The target is a Moraxella protein containing a transferrin-binding protein B C-lobe/N-lobe beta-barrel domain, and the sequence here may cover just one domain.

Target: MPTTGTATYKGFATHVANGAISMPDANFTVDYGNKTVAGTIKAASGEVALAGTISGSQFSGSKNGVSTNGYFYGNNAAELGGTYKNTAGSVSGAYGAKK

The binder is a nanobody, numbered sequentially rather than by an antibody scheme.

Starting design: QVQLQESGGGLVQPGGSLRLSCAASGLTFSFSFRSWYRQAPGKERELVATTISPIHLTQYADSVKGRFTISRDNAKNTVSLQMNSLKPEDTAVYYCNLLGFEGGEMENYWGQGTQVTVSS

Computed backbone of the complex, before any changes:
């Protein structure tokens, strides 16, 4: 795991809402020094914002009622992936992205 | 390169069952979505089921939930879709898709499609 600097990850997520599933774009900004992950899932119905704190090679957190758990993969954290859901359970999915 | 080979489509009566298979050859991925999409004539392609590795998560559109089951056979690098209680509305070309992440790269592969027709 990197310990300093920032990186942007780009990829996709599944978005499960209102009985439908789709695969919108997802973007993440990671600050390795401050141990933060900020994500945006660009669903057609609106953006879903994600936030997490890094612990080891994992991250977790919540923002605006949406919780997420994720992992870094590959050498030098080349990829990340995880899951998210809102409190009501009406929006959920998984994501994967690369640096 | 990854190649995807679909099989198992065909003609079936309403209420019947089919099992689709999608064998992948080539690279493996540290994180991947293995999915089934379908496209009926005159309609947009829709995602109906996905399995996400290594998280071991499966997700379905409500229109197929409880009737379709996505599963994996890692030894054969194959993803299958068991389709039960088929309805005329399930008639479509079914495509398998692999969206994989490895070594800081993202790769997206599609099969050629297999026809499923549900008609009496």

The site lies mostly on the target's beta strands. Small residues such as Gly81, Gly82 and Gly96 leave room for binder side chains among the larger Phe12, Met23 and Tyr73, with charged Lys10, Glu79 and Lys98 nearby. All structures and binding outcomes here come from computation, not experiment. Each mutant is made from, and compared with, the running best, initially the starting design.

Q: What does p.Ile55Glu + p.Phe101Tyr do, in CDR2 and CDR3?

A: The pair is expected to hurt greatly. Ile55 originally rests on the target's Gly82 and Thr83, and Phe101 on its Gly11, Gly96, Ala97 and Lys98. The mutant cannot be placed reliably. Burying polar groups may be costly, but neither change can be blamed separately.

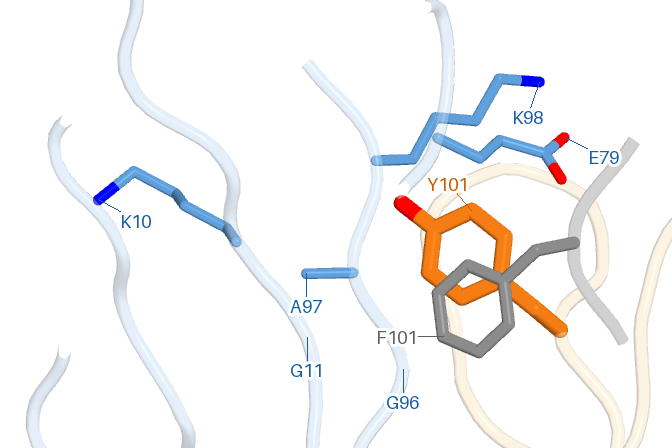
The p.Phe101Tyr change near target Gly11, Gly96, Ala97 and Lys98, with the old side chain gray, the new one orange and the target blue. Here and below, any dashes link polar atoms that lie close in one sampled model; the text follows the consensus of the predictions, so the two can differ.

Q: How does p.Phe101Leu fare in CDR3?

A: It is expected to hurt. Leucine gives up the ring's contacts for the target's Phe12, and the binder shifts, its Phe31 leaving target Tyr73, Gly81 and Tyr95. A flat ring probably covers this glycine-rich surface better than a branched chain.

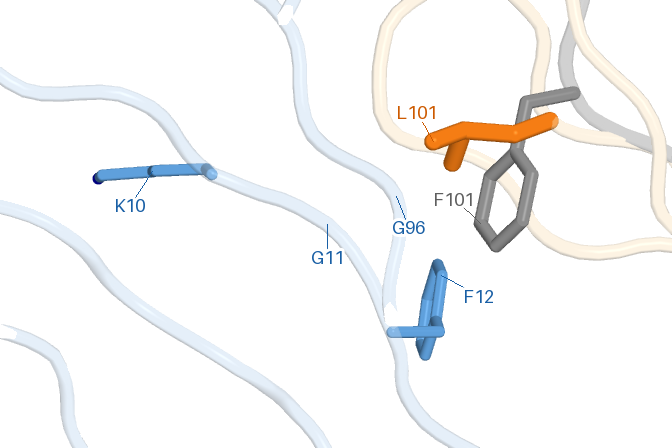
The p.Phe101Leu change near target Gly11, Phe12 and Gly96, with the old binder overlaid on the new pose.

Q: What about p.Gly103Arg, also in CDR3?

A: No real difference is expected, and glycine stays. Binder Gly103 and Gly104 lose their backbone hydrogen bonds to the target's Glu79, while binder Ser30 gains a hydrogen bond to it, perhaps compensating. The arginine finds no lasting partner.

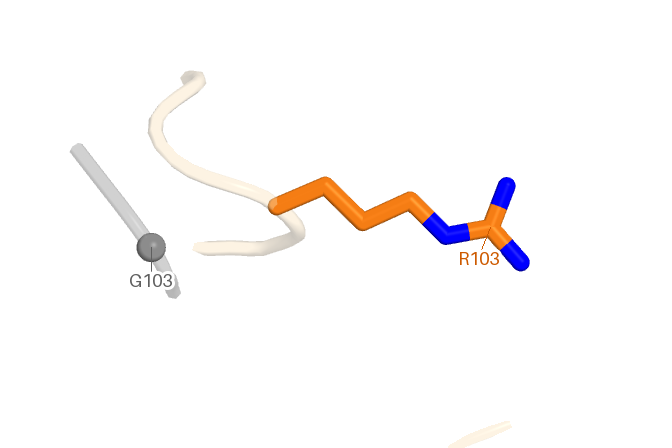
The p.Gly103Arg change, with the old binder overlaid on the new pose and no target residue close enough to draw.

Q: What follows from p.Phe31Ile + p.Leu99Asn, in CDR1 and CDR3?

A: Together they are expected to help, and both enter the running best. Ile31 trades the target's Tyr73, Gly81 and Tyr95 for Glu79 and Leu80, keeps Gly96, and forms a backbone hydrogen bond to Glu79, which binder Gly103 and Gly104 release. Asn99 retains target Phe12 and adds Met23, while binder Phe33 gains target Phe12 and Ala13. The nanobody may sit more snugly, though neither change earns the credit alone.

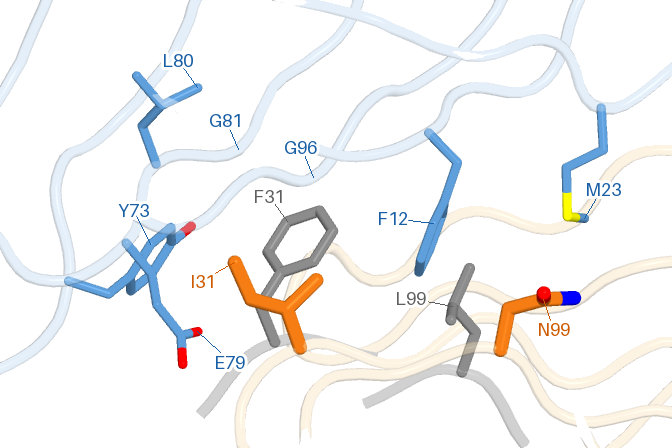
The p.Phe31Ile + p.Leu99Asn changes among target Phe12, Met23, Tyr73, Glu79, Leu80 and Gly96.

Q: What is the effect of p.Thr50Ala in CDR2?

A: This is expected to hurt badly. Thr50 only grazes the target's Thr14 and Met23, and alanine grazes its Thr83. Yet the binder moves, Asn99 losing target Met23 and Phe101 losing target Phe12. Threonine may support the binding surface, since its own contacts explain little.

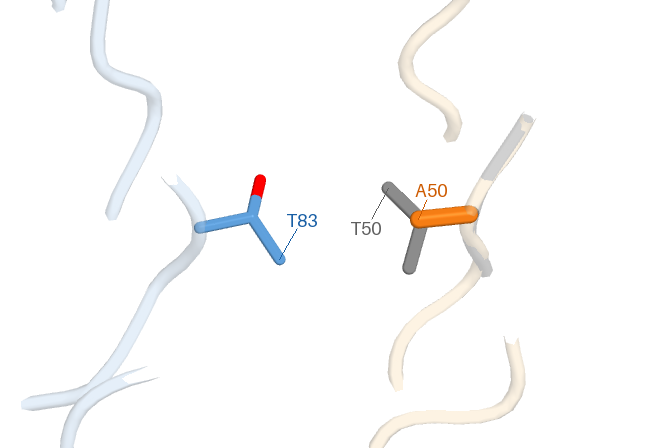
The p.Thr50Ala change near target Thr83, with the old binder overlaid on the new pose.

Q: How does p.Ile55Asn compare, in CDR2?

A: Predicted binding falls steeply, so the change is expected to hurt. Isoleucine covers the target's Gly81 and Gly82, whereas asparagine touches Tyr73 instead. The hydrogen bonds from binder Ile31 to target Glu79 and binder Gln59 to target Thr14 disappear. The glycine patch seems to prefer a nonpolar cover.

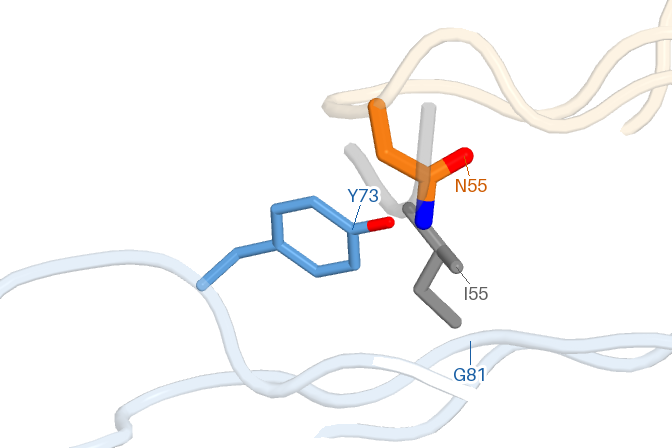
The p.Ile55Asn change near target Tyr73 and Gly81, with the old binder overlaid on the new pose.

Q: What happens with p.Phe33Tyr in CDR1?

A: The change is expected to hurt severely. Phe33 nestles among the target's Phe12, Ala13, Thr14, Met23, Ala94 and Tyr95, but with tyrosine no dependable arrangement emerges. A hydroxyl at the ring's tip may be hard to accommodate without moving the binder.

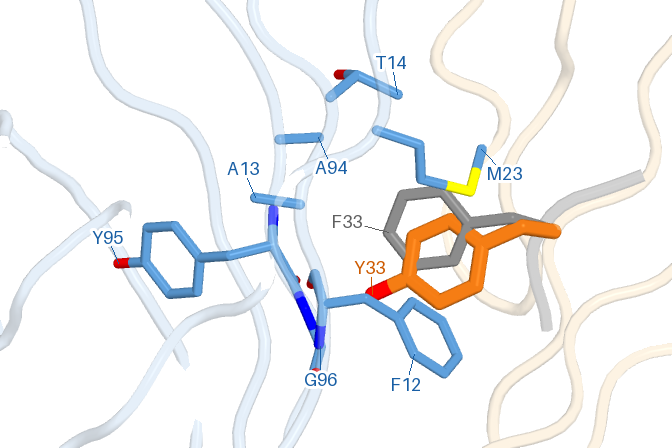
The p.Phe33Tyr change near target Phe12, Thr14, Met23 and Tyr95, with the mutant overlaid on the earlier pose.

Q: What does p.Phe101Tyr do on its own?

A: It is expected to hurt a great deal. Tyrosine hydrogen-bonds to the backbone of the target's Lys10 but loses its Phe12, Gly96 and Ala97. Binder Ile31 also loses its bond to target Glu79. Satisfying the hydroxyl apparently costs more in packing than it returns.

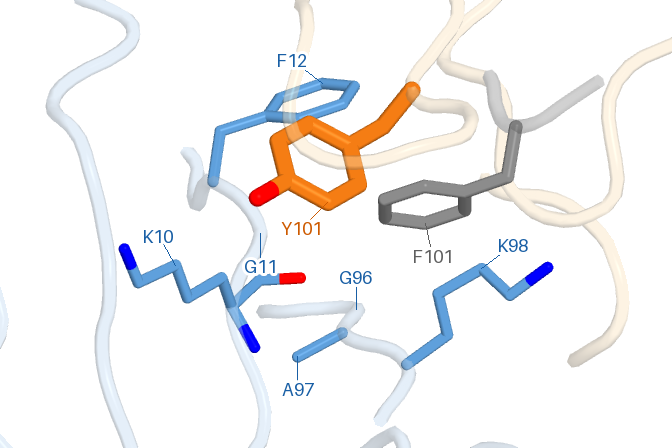
The p.Phe101Tyr change near target Lys10, Gly11, Phe12, Gly96 and Ala97.

Q: How does the CDR1 pair p.Ile31Val + p.Phe33Met fare?

A: This mutant is expected to hurt binding sharply, and its position on the target is uncertain. Valine shortens the side chain against target Glu79, Leu80 and Gly96, while methionine replaces the ring between target Phe12 and Tyr95 with a flexible chain. Either could loosen the fit.

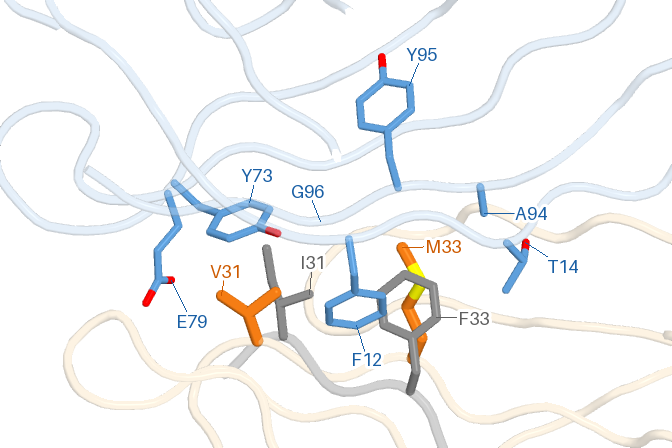
The p.Ile31Val + p.Phe33Met changes near target Phe12, Thr14, Glu79, Tyr95 and Gly96.

Q: What comes of p.Gly100Leu in CDR3?

A: Leucine is expected to hurt. Glycine brushes the target's Phe12, its replacement makes no stable contact, and binder Met106 loses target Lys10. The loop may need a backbone shape that glycine adopts more easily.

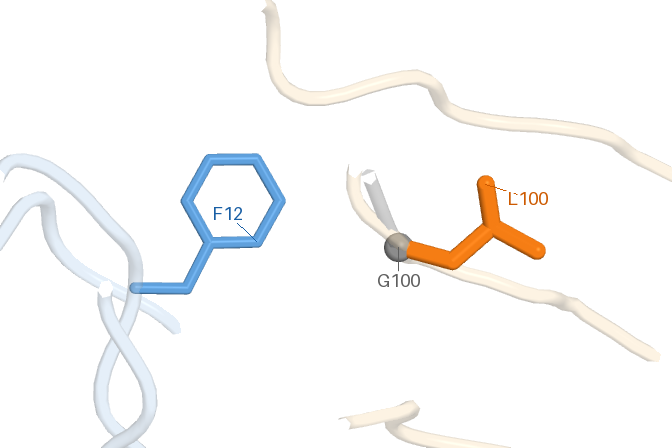
The p.Gly100Leu change beside target Phe12.

Q: And p.Leu57Val in CDR2?

A: Valine is expected to help and joins the running best. Both side chains only skim the target's Thr83 and Ala94, so the benefit looks indirect. Binder Phe33 gains target Gly96 and binder Ile55 gains target Tyr73, perhaps because the smaller residue lets them settle closer.

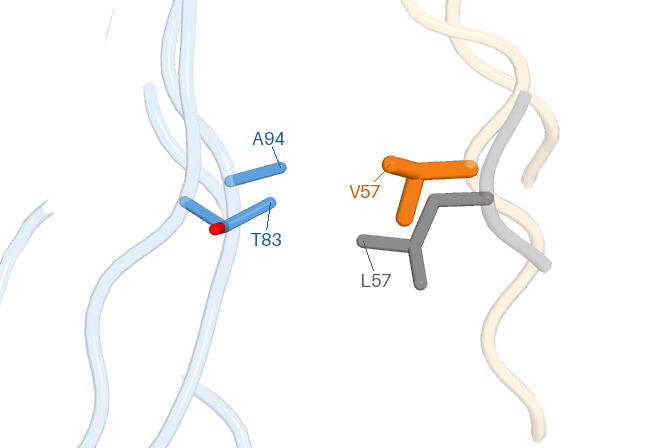
The p.Leu57Val change near target Thr83 and Ala94.

Q: What happens when p.Phe33Tyr + p.Phe101Tyr are combined?

A: The combination is expected to hurt. Tyr33 hydrogen-bonds to the backbone of the target's Phe12 and Gly96 but loses its Ala13, Thr14 and Tyr95, and Tyr101 loses target Gly96 and Ala97. The binder shifts, with Ser30 and Ile31 letting go of target Glu79. The penalty is milder than for either change alone on the previous running best, which the contacts do not clearly explain.

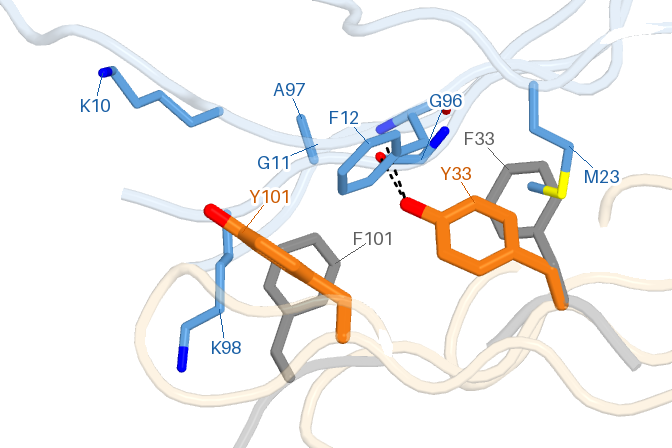
The p.Phe33Tyr + p.Phe101Tyr changes near target Lys10, Phe12, Met23, Gly96 and Lys98.

Q: How does p.Thr50Ala behave with Val57 present?

A: Again it is expected to hurt badly. Alanine has no persistent contact, and as the binder moves, Ile31 loses target Gly96 and its bond to target Glu79, while framework Leu47 loses target Met23. The repeat supports a structural role for threonine.

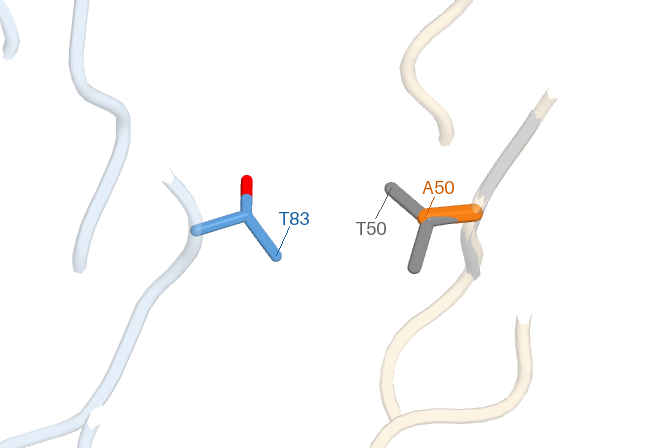
The p.Thr50Ala change near target Thr83, with the old binder overlaid on the new pose.

Q: What does p.Asn99Arg do in CDR3?

A: It is expected to be about neutral, so asparagine remains. Both residues lie against the target's Phe12 and Met23, suggesting some latitude in length and charge here.

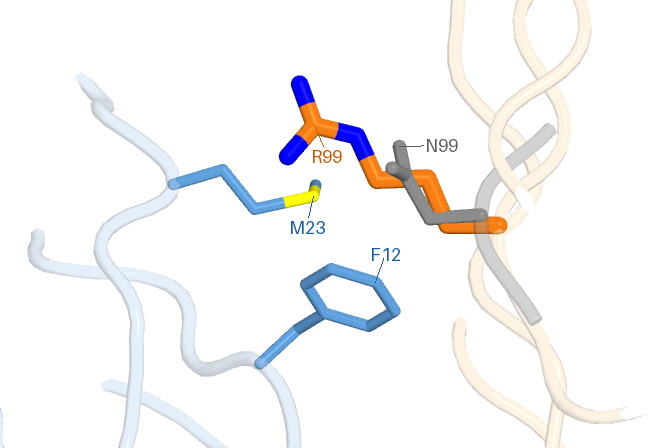
The p.Asn99Arg change beside target Phe12 and Met23.

Q: What about p.Phe33Trp in CDR1?

A: Predicted binding is about level, and phenylalanine is kept. Tryptophan holds the same target residues except Ala13 and adds a hydrogen bond to Thr14. However, binder Leu47, Asn99 and Phe101 lose target Met23, Phe12 and Gly11, respectively. A larger ring seems to fit, with gains and losses cancelling.

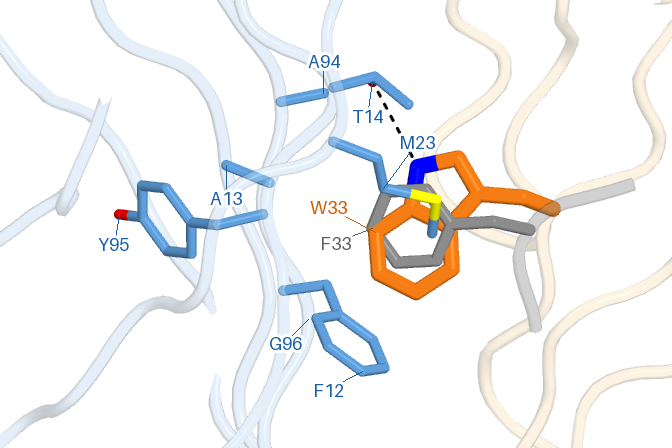
The p.Phe33Trp change among target Phe12, Thr14, Met23, Tyr95 and Gly96.

Q: How does p.Thr50Asn + p.Pro54Ala fare in CDR2?

A: These changes are expected to hurt heavily. Asn50 merely brushes the target's Ala94, and Ala54 keeps proline's contact with its Tyr73. The binder shifts, breaking Ile31's bond to target Glu79 and parting Phe33 from target Phe12. This resembles the earlier threonine replacements, although the two effects cannot be separated.

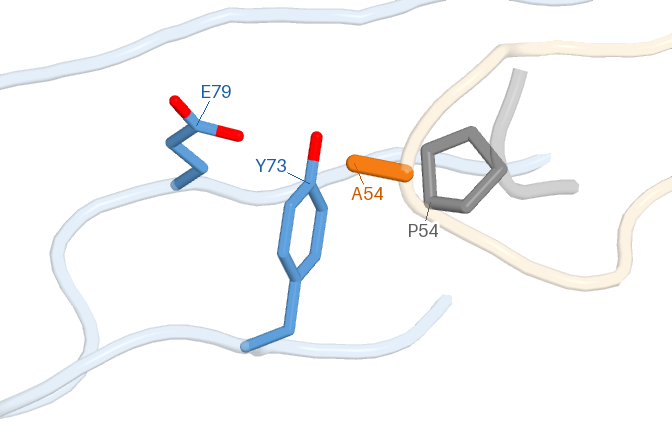
The p.Pro54Ala change near target Tyr73 and Glu79.

Q: What is the result of p.Ile31Val alone?

A: Shortening this CDR1 residue is expected to hurt. Valine keeps the target's Glu79 and Gly96 and gains its Ala97 and Lys98, but loses Tyr73 and the backbone bond to Glu79. Isoleucine's extra carbon may hold the backbone where that bond can form.

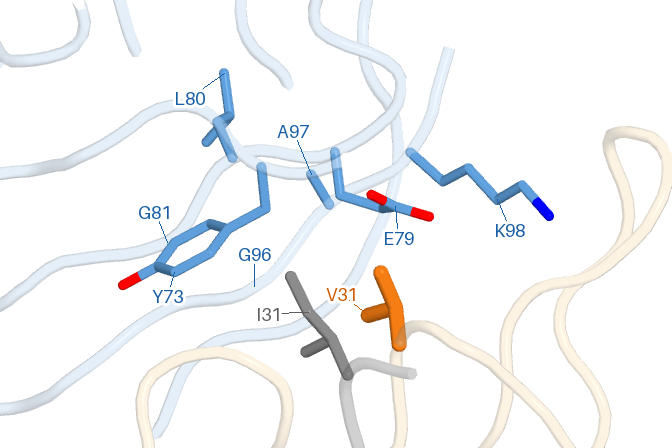
The p.Ile31Val change near target Tyr73, Glu79, Gly96, Ala97 and Lys98.

Q: What does p.Pro54Arg do in CDR2?

A: Arginine is expected to help and is carried into the running best. It preserves the contact with the target's Tyr73 and adds a salt bridge to its Glu79. The paired charges probably outweigh binder Phe101's loss of target Gly96.

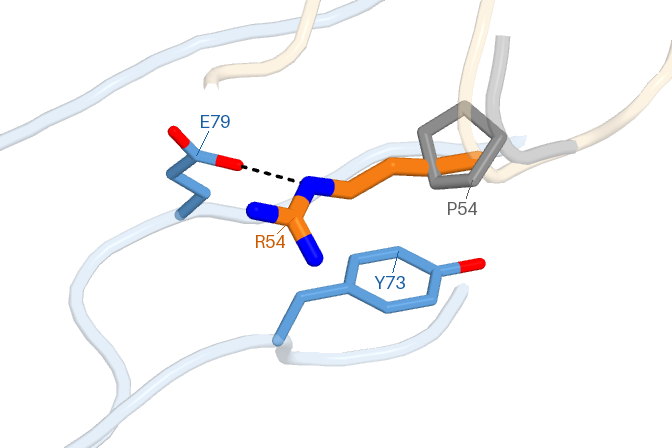
The p.Pro54Arg change beside target Tyr73 and Glu79.

Q: What does p.Ser35Arg do in CDR1?

A: It is expected to hurt greatly. Serine scarcely reaches the target's Met23, whereas arginine presses against it. Binder Phe33 and Leu47 both lose that methionine, and Ile31 loses target Gly96. A bulky, charged group probably crowds this nonpolar spot.

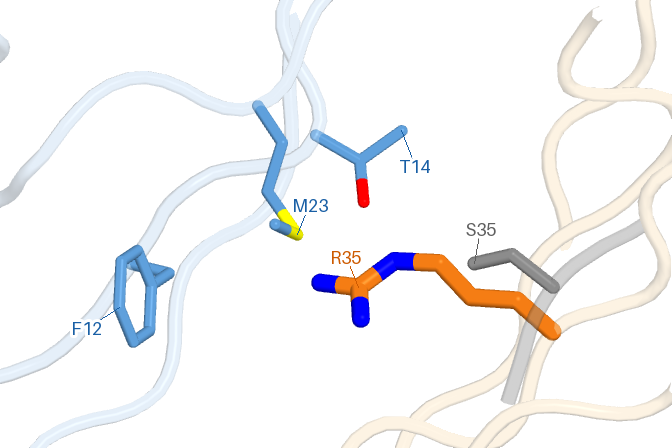
The p.Ser35Arg change near target Phe12, Thr14 and Met23.

The best design overall carries p.Phe31Ile + p.Pro54Arg + p.Leu57Val + p.Leu99Asn. It is predicted to bind far better than the starting design, with a confidently modelled interface.

Final design: QVQLQESGGGLVQPGGSLRLSCAASGLTFSISFRSWYRQAPGKERELVATTISRIHVTQYADSVKGRFTISRDNAKNTVSLQMNSLKPEDTAVYYCNLNGFEGGEMENYWGQGTQVTVSS

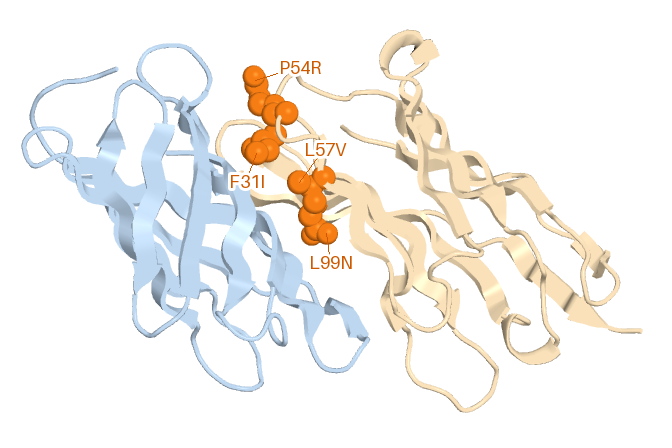
The final complex, with the target pale blue, the binder pale orange and side chains that differ from the start as orange spheres.

The predictions favor rings without hydroxyls on this target's strands: phenylalanine or tryptophan at binder position 33, among target Phe12, Thr14, Met23 and Tyr95, and phenylalanine at 101, over target Gly11 and Ala97. They favor isoleucine at binder 55, covering target Gly81 and Gly82, and at 31, whose backbone bonds to target Glu79. Arginine at binder 54 pairs with that same glutamate. Binder Leu47, Gln59, Asp62 and Met106 complete the modelled interface, though none is varied here.

Among the binder's supporting positions, the predictions favor threonine at 50, valine over leucine at 57, small residues at 35 and 100, and either asparagine or arginine at 99. They argue against tyrosine at 33 or 101, leucine at 101, a polar side chain at 55, shortening Ile31, and crowding the target's Met23 from position 35.